Recognition of a putative Se/S carrier protein-like domain by an antibody Fv

A protein surface that mixes small nonpolar side chains with long charged ones poses two problems at once. A binder must fit closely over alanine, valine and leucine, and it must also give the neighbouring lysine, arginine and glutamate either a partner or access to water. Such a surface is formed by the helices and loops of the target here, a putative Se/S carrier protein-like domain-containing protein from Bacillota.

The target sequence is: MRPKKLQCVVTFQTTTEAMTFEKVAKAAGLSGRIIPLPRAIAAGCGLAWKEDPKYRVLLERLINEHNLVYNKIYELVI

The starting antibody Fv is: VH: QITLKESGPTLVKPTQTLTLTCTVSGFSLEDQNVHWIRQPPGKALEWLGVIYIDNKKKYNAAFMSRLTITKDNSKNQVVLTMNNMDPVDTATYYCARPGDKIPAFAYWGQGTLVTVSS VL: DIQMTQSPSSLSASVGDRVTITCKASQDIYDFLAWYQQKPGKAPKLLIYDADTRFTGVPDRFSGSGYGTDFTFTISSLQPEDIATYFCQQTLGYPLTFGQGTKLEIK

A model of the two together, with the target as the first chain:
Amino acid sequence: MRPKKLQCVVTFQTTTEAMTFEKVAKAAGLSGRIIPLPRAIAAGCGLAWKEDPKYRVLLERLINEHNLVYNKIYELVI
Amino acid sequence: QITLKESGPTLVKPTQTLTLTCTVSGFSLEDQNVHWIRQPPGKALEWLGVIYIDNKKKYNAAFMSRLTITKDNSKNQVVLTMNNMDPVDTATYYCARPGDKIPAFAYWGQGTLVTVSS
Amino acid sequence: DIQMTQSPSSLSASVGDRVTITCKASQDIYDFLAWYQQKPGKAPKLLIYDADTRFTGVPDRFSGSGYGTDFTFTISSLQPEDIATYFCQQTLGYPLTFGQGTKLEIK
Repeated sequence: MRPKKLQCVVTFQTTTEAMTFEKVAKAAGLSGRIIPLPRAIAAGCGLAWKEDPKYRVLLERLINEHNLVYNKIYELVI
Repeated sequence: QITLKESGPTLVKPTQTLTLTCTVSGFSLEDQNVHWIRQPPGKALEWLGVIYIDNKKKYNAAFMSRLTITKDNSKNQVVLTMNNMDPVDTATYYCARPGDKIPAFAYWGQGTLVTVSS
Repeated sequence: DIQMTQSPSSLSASVGDRVTITCKASQDIYDFLAWYQQKPGKAPKLLIYDADTRFTGVPDRFSGSGYGTDFTFTISSLQPEDIATYFCQQTLGYPLTFGQGTKLEIK
């Protein structure tokens, strides 16, 4: 069992939004990944993007530059 | 093996347009952003701009009026066009990309020196 | 624009010496800082990213530290093959910007 830690979690309405987000983030060199939607979150599609919180500034830049569609950004211990 | 290689003219006259091609191998331009960076002789590196996987671009404002970056995913080519060249634009021009899970330039082309003179 | 100011501009040291180079950002860049080695006529090679993380294959003698605006690059025991120019780069915001470099020589 991995130790839980604070993560930046981006949620989506559709799988297409999640996959598009993944491609953009990976192309920028971010180390996050798609995960199953955490149980604490009750809305959106069943996928989310998990990222180290230190990269939240870069995620927000990417969202603006690419007009990425997402639901919400959370900071959760997972 | 990931490689990037710049090609194009090495000598350009003032006022002419420079066109450089970055040919990539070992990865797809559908998956990776590619940046252009130059280095005047003996001086600091200067970031010129980036072309994103979705064809959006971001340019350094200092060059934005005369800089265009385009790409052809099927040819594995990223093209830099810079209008109205001046002797101060003499530099080695590089293309580069981020590393996998690394938001820094892990992969660089060898560079091509472009001299701008009469 | 975020300015990166590097010091010293040149440095001469003996094999085995501890070498320290500093880099200062004009505004908070958190730990979004990379260090590169560049030998004459060659492209830069990435050594350190995220201020303190060594890139794959980089020897242990190279290290980095810092957060915010003040960053340090260290070679713990200088080797003859370390003759090069070293650059810092902020990776936070566009335009991406580089320090002016530190030319390292063996005396």

Every structure and outcome below is computed, and none has been measured in a laboratory. Binder residues carry the prefix H: for the heavy chain or L: for the light chain, while unprefixed residues belong to the target. Numbering runs sequentially along each chain and follows no antibody scheme.

In the starting model, the heavy chain covers K23, V24, A27 and A28, follows the loop from G29 to S31, and reaches E65 and H66. The light chain meets K54, Y55, V57, L58, R61 and E65. Each variant is made from the baseline, the best design so far, and is compared with it.

L:D31E, compared with the starting design, is predicted to enhance affinity for the target. The aspartate in CDR-L1 forms a salt bridge with K54, whereas the longer glutamate lies against that lysine, and H:P103 gains contact with L58. A small adjustment of the whole interface may outweigh the lost ion pair. This variant becomes the baseline.

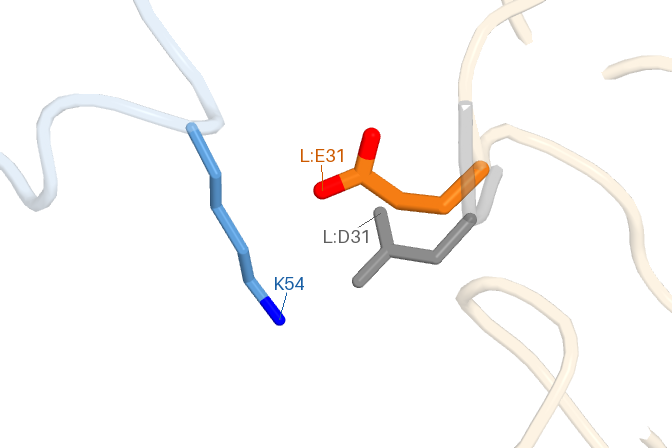
L:D31E beside K54, with the old side chain in gray, the new one in orange and target residues in blue. Only one of the repeated predictions is pictured each time, with dashes for its possible hydrogen bonds; a bond that most other predictions lack is treated as absent in the text.

L:F32W greatly weakens predicted binding to the target. The phenylalanine in CDR-L1 rests against Y55 and L58, and with tryptophan the complex can no longer be modelled reliably. The larger ring system probably exceeds the space available, and phenylalanine is kept.

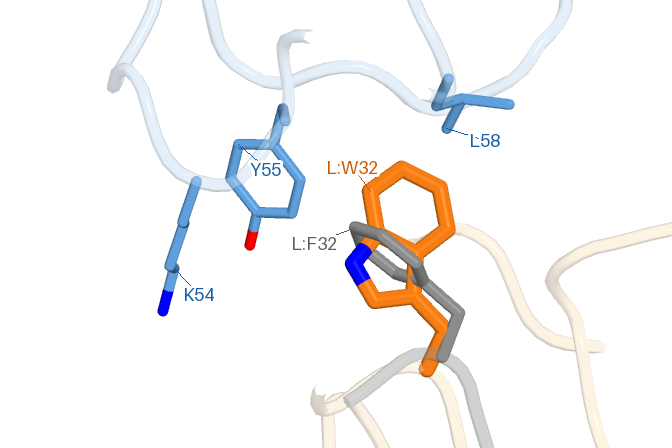
L:F32W with target residues K54, Y55 and L58.

Introduced into the baseline, H:D31K produces a large loss in computed binding. The aspartate in CDR-H1 makes a salt bridge with K23, while the lysine only grazes A27. Replacing an attractive pair with two positive charges is the likely cause, and the aspartate stays.

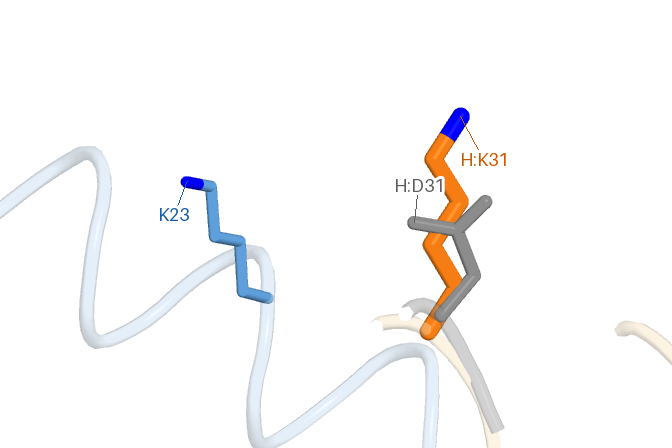
H:D31K with target residue K23.

Combining H:K56Q and H:K101N likely makes the Fv a much looser binder, according to the prediction. In the baseline, H:K56 in CDR-H2 brushes H66 and H:K101 in CDR-H3 lies against S31. The variant has no dependable placement on the target. Both substitutions exchange a positive charge for a shorter, neutral amide, but their effects cannot be separated, and neither is kept.

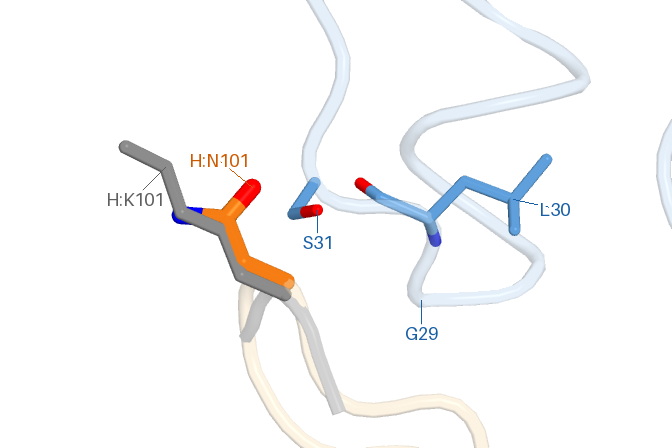
H:K101N beside target residues G29, L30 and S31.

As a result of L:D50E, predicted affinity decreases sharply. Either acid at this CDR-L2 position forms a salt bridge with K54 and both hydrogen-bonds to and packs against Y55, so the contacts do not explain the loss. The extra methylene may make the same interactions harder to achieve without strain. The baseline is unchanged.

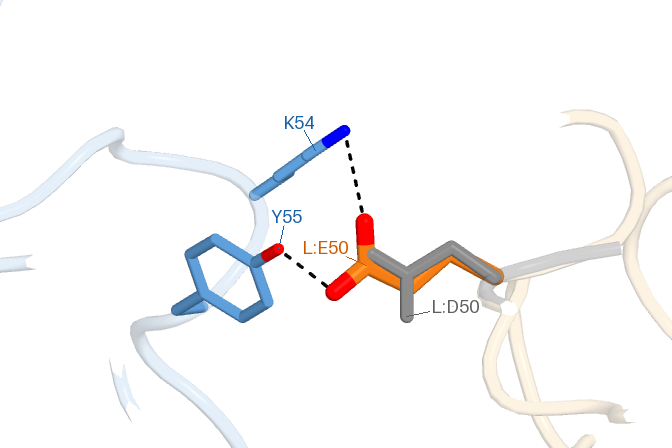
L:D50E with target residues K54 and Y55.

H:Y52F, compared with the baseline, is predicted to enhance affinity. Both rings at this CDR-H2 position pack against H66. The tyrosine hydrogen-bonds to E65 in the starting design, but that bond is already absent from the baseline. A hydroxyl without a partner is costly to withdraw from water, which may explain why its removal helps. The phenylalanine is carried forward.

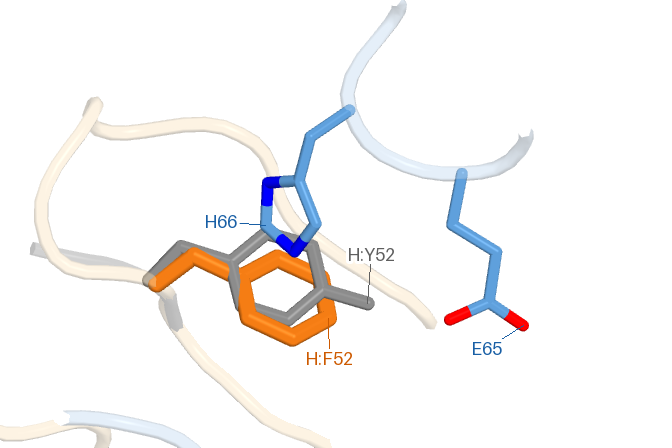
H:Y52F with target residues E65 and H66.

Together, H:N33Q and L:D50N greatly weaken modelled binding. H:N33 in CDR-H1 sits against A27 and hydrogen-bonds to its backbone, while L:D50 engages K54 and Y55. With the amide lengthened and the acid neutralized, no reliable complex emerges. Either change could disrupt a closely fitted polar contact, and both are discarded.

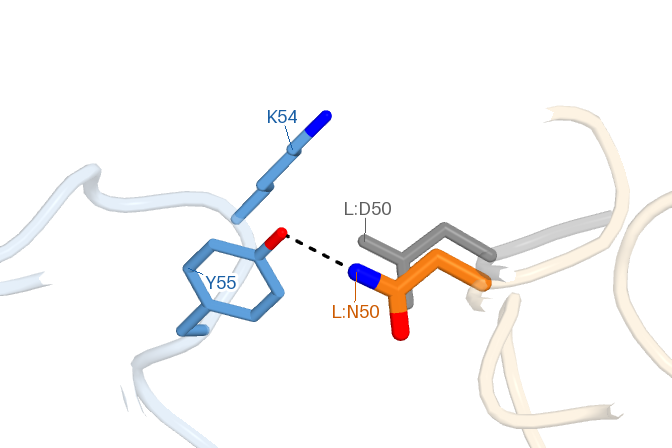
L:D50N with target residues K54 and Y55.

Introduced into the baseline, H:E30W and H:K56H produce a large loss in predicted binding. H:E30 in CDR-H1 makes only glancing contact with K23, and H:K56 now hydrogen-bonds to the backbone of H66. Two flexible, charged side chains give way to rigid rings, and the binding geometry becomes uncertain. The loss cannot be assigned to either one, and the baseline stands.

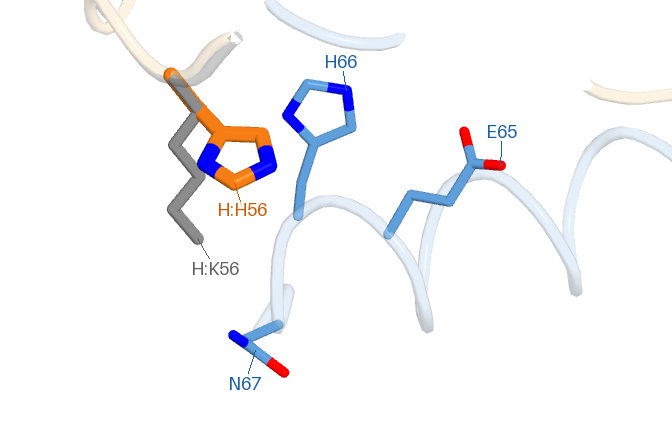
H:K56H near E65, H66 and N67, with the variant superimposed on the earlier design's pose.

H:F52H with H:K56H is expected to make the Fv a far looser binder. In the baseline these CDR-H2 positions share H66, one packing against it and the other bonding to its backbone. Two imidazoles may be poor replacements for a nonpolar ring and a long donor, although the variant's model is too uncertain to show this. Neither is adopted.

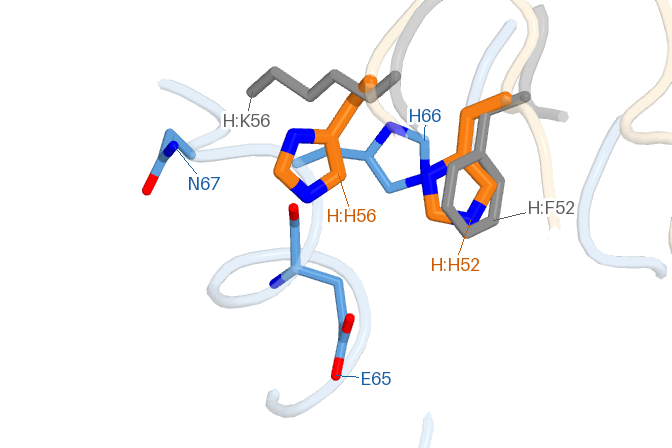
H:F52H and H:K56H with target residues E65, H66 and N67.

As a result of H:P98E and L:Y30D, computed affinity falls steeply. The proline in CDR-H3 covers A28 and the tyrosine in CDR-L1 covers V57, whereas the variant finds no well-defined position on the target. Each substitution would bring a carboxylate up to a nonpolar side chain, a plausible penalty at either site. The pair is dropped.

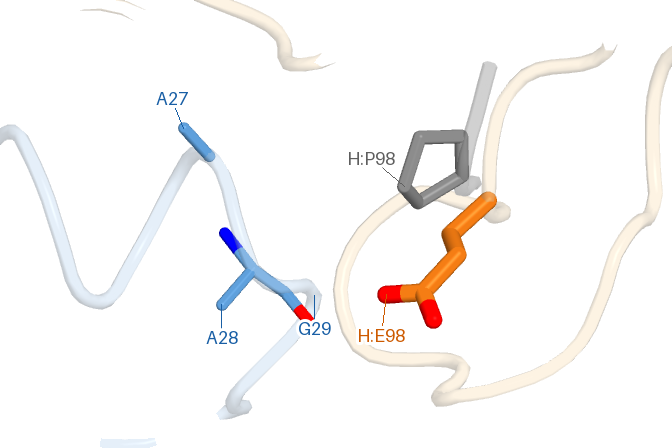
H:P98E with target residues A27, A28 and G29.

L:F32S, compared with the baseline, is predicted to reduce affinity greatly. The phenylalanine now spans Y55, V57 and L58, and serine yields no trustworthy complex. A small polar side chain presumably leaves this patch uncovered. Taken with the tryptophan result, this suggests a site matched to the size of phenylalanine, which stays.

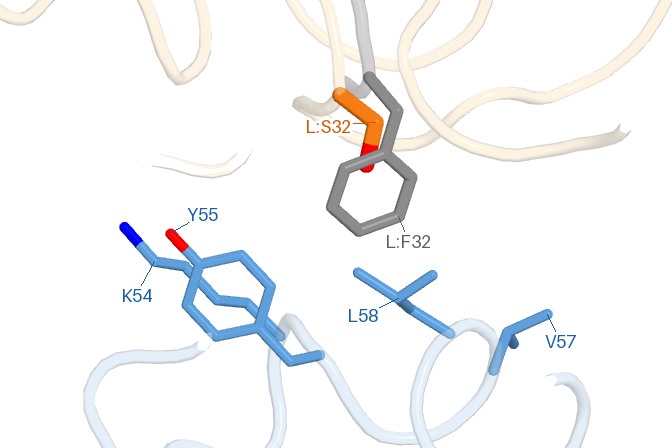
L:F32S with target residues K54, Y55, V57 and L58.

L:E31K together with L:G93E weakens predicted binding. The new lysine packs against Y55 as well as K54, and the new glutamate in CDR-L3 forms a salt bridge with R61, which the glycine scarcely reaches. However, L:D50 loses its salt bridge with K54. The added positive charge may disturb that pair, or the loop may need the flexibility of glycine. Neither substitution is retained.

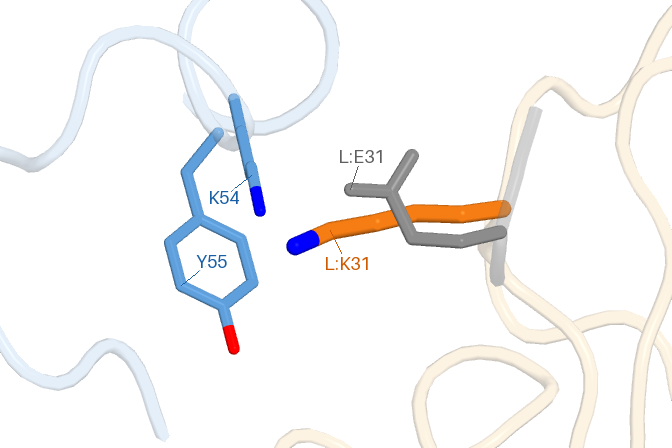
L:E31K with target residues K54 and Y55.

Introduced into the baseline, H:F52I and L:Y30L produce a large loss in modelled binding. The aliphatic replacements still touch H66 and V57, respectively, but H:N33 loses its hydrogen bond to the A27 backbone and L:E31 loses its packing against K54. Branched side chains in place of flat rings appear to seat the Fv differently. Both rings are kept.

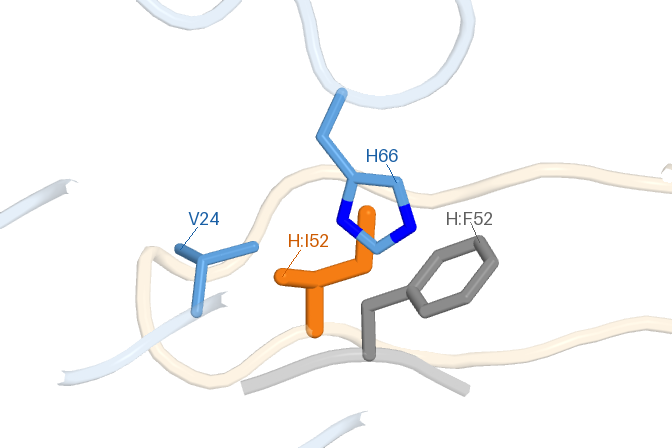
H:F52I with target residues V24 and H66.

H:K56I is expected to make the Fv a tighter binder than the baseline. The lysine's hydrogen bond to the H66 backbone gives way to isoleucine packing against that residue. In addition, H:D54 gains packing with H66, and L:Y94 with R61. Closer nonpolar contact seems to be worth more here than a hydrogen bond from a flexible side chain. This variant becomes the baseline.

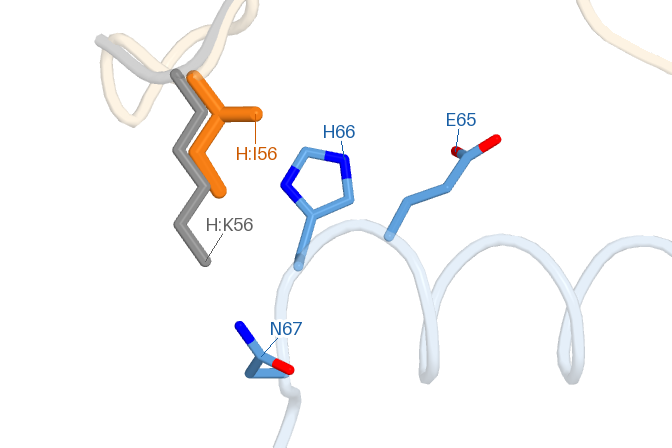
H:K56I with target residues E65, H66 and N67.

As a result of H:F52T, predicted affinity decreases. Threonine still contacts H66, but L:Y94 no longer packs against R61. A small, partly polar side chain probably supports this end of the interface less well than a broad phenyl ring, so phenylalanine remains.

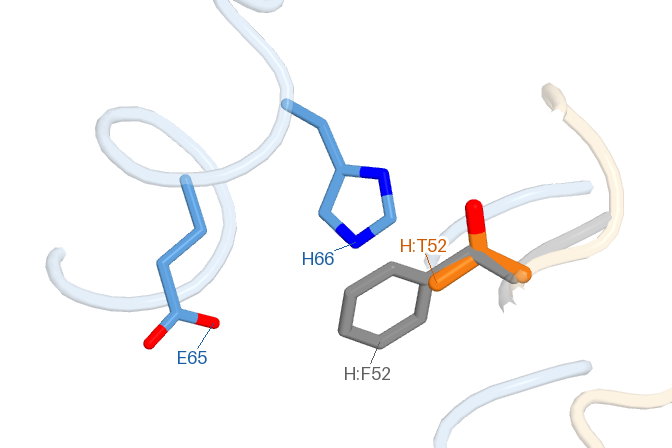
H:F52T with target residues E65 and H66.

L:Y94F, compared with the baseline, is predicted to reduce affinity. The tyrosine in CDR-L3 lies against both R61 and E65, while phenylalanine retains only E65. The hydroxyl may suit these charged neighbours and help to position the ring, in contrast to the dispensable hydroxyl of H:Y52. The tyrosine is retained.

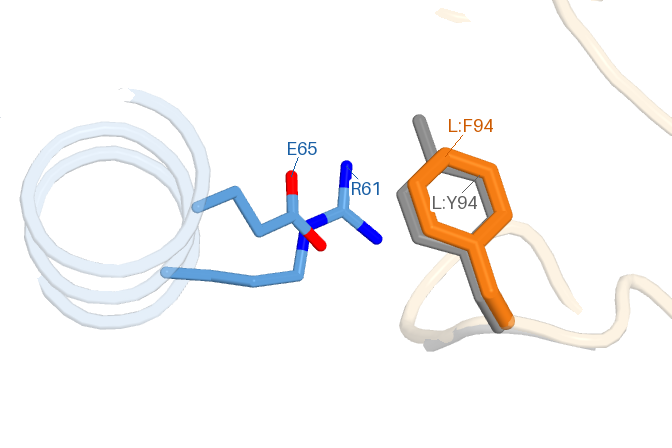
L:Y94F with target residues R61 and E65.

H:P98N combined with L:F55A strengthens computed binding. Where the proline simply rests on A28, asparagine hydrogen-bonds to its backbone, and H:K101 gains a backbone hydrogen bond to S31. Neither L:F55 nor its replacement in CDR-L2 makes a persistent target contact. The new bonds offer a plausible explanation, but an indirect contribution from L:F55A cannot be excluded. Both substitutions are carried forward.

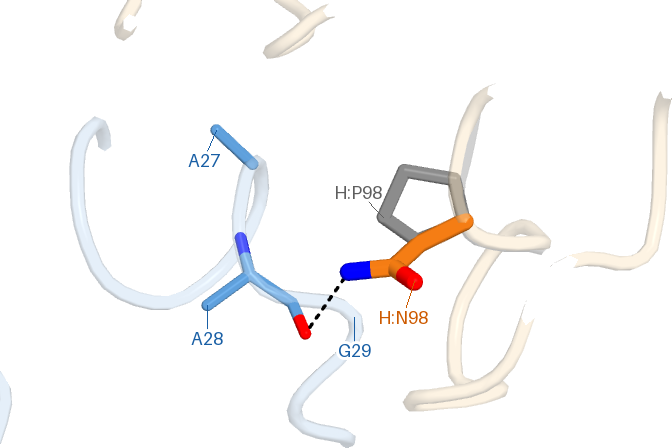
H:P98N with target residues A27, A28 and G29.

Introduced into the baseline, H:K58A produces a large loss in predicted binding. This CDR-H2 lysine lies against E65, and its truncation leaves the arrangement of the complex in doubt. Although the baseline shows no salt bridge here, the lysine probably supplies both contact surface and a favorable charge near the glutamate. It is kept.

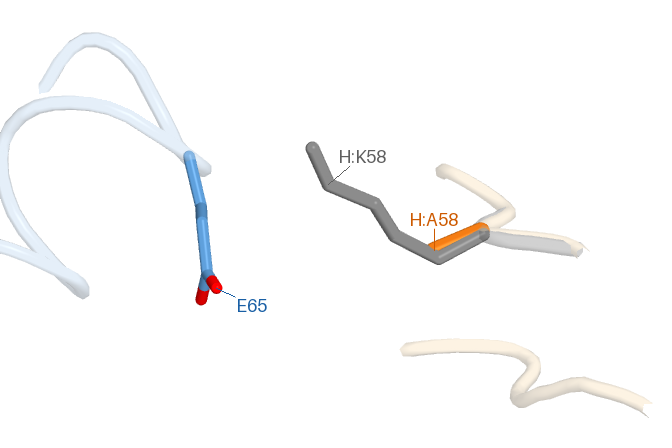
H:K58A near E65, with the variant superimposed on the earlier design's pose.

The best design overall carries H:Y52F, H:K56I, H:P98N, L:D31E and L:F55A. It is predicted to bind far better than the starting Fv, and its interface is modelled with confidence.

Its sequence is: VH: QITLKESGPTLVKPTQTLTLTCTVSGFSLEDQNVHWIRQPPGKALEWLGVIFIDNIKKYNAAFMSRLTITKDNSKNQVVLTMNNMDPVDTATYYCARNGDKIPAFAYWGQGTLVTVSS VL: DIQMTQSPSSLSASVGDRVTITCKASQDIYEFLAWYQQKPGKAPKLLIYDADTRATGVPDRFSGSGYGTDFTFTISSLQPEDIATYFCQQTLGYPLTFGQGTKLEIK

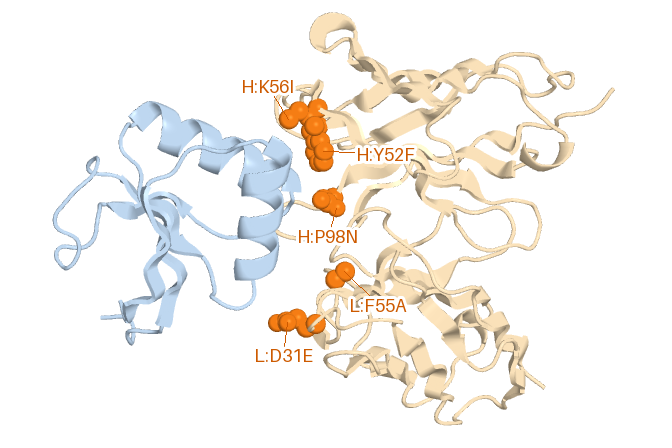
The whole final complex, with the target in pale blue, the binder in pale orange and the side chains that differ from the start as orange spheres.

The predictions favor a binder that meets this target's packing surfaces with well-fitted aromatic rings. Phenylalanine suits L:32, over Y55, V57 and L58, and also H:52, against H66, while tyrosine suits L:94, beside R61 and E65. Isoleucine is preferred to lysine at H:56, although its own contact with H66 is not evident in the final model. L:Y30 on V57 and H:I53 on K23, V24 and A27 add further packing, but neither is tested alone.

Among the charged positions, the predictions favor aspartate at H:31 for K23, aspartate at L:50 and glutamate at L:31 around K54, and lysine at H:58 beside E65. From A28 to S31 the favored design relies on hydrogen bonds, made by asparagine at H:98 and the backbones of H:K101 and H:I102, with the benefit of that asparagine seen only alongside L:F55A.

The changes to avoid, on the same computed evidence, are a positive charge facing K23, a longer acid at L:50, a larger or much smaller residue at L:32, a small side chain at H:52 or H:58, and loss of the hydroxyl at L:94. Paired substitutions also caution, less directly, against placing acids over A28 and V57 or removing negative charge near K54. At this site, predicted affinity appears to depend as much on the reach and shape of a side chain as on its charge.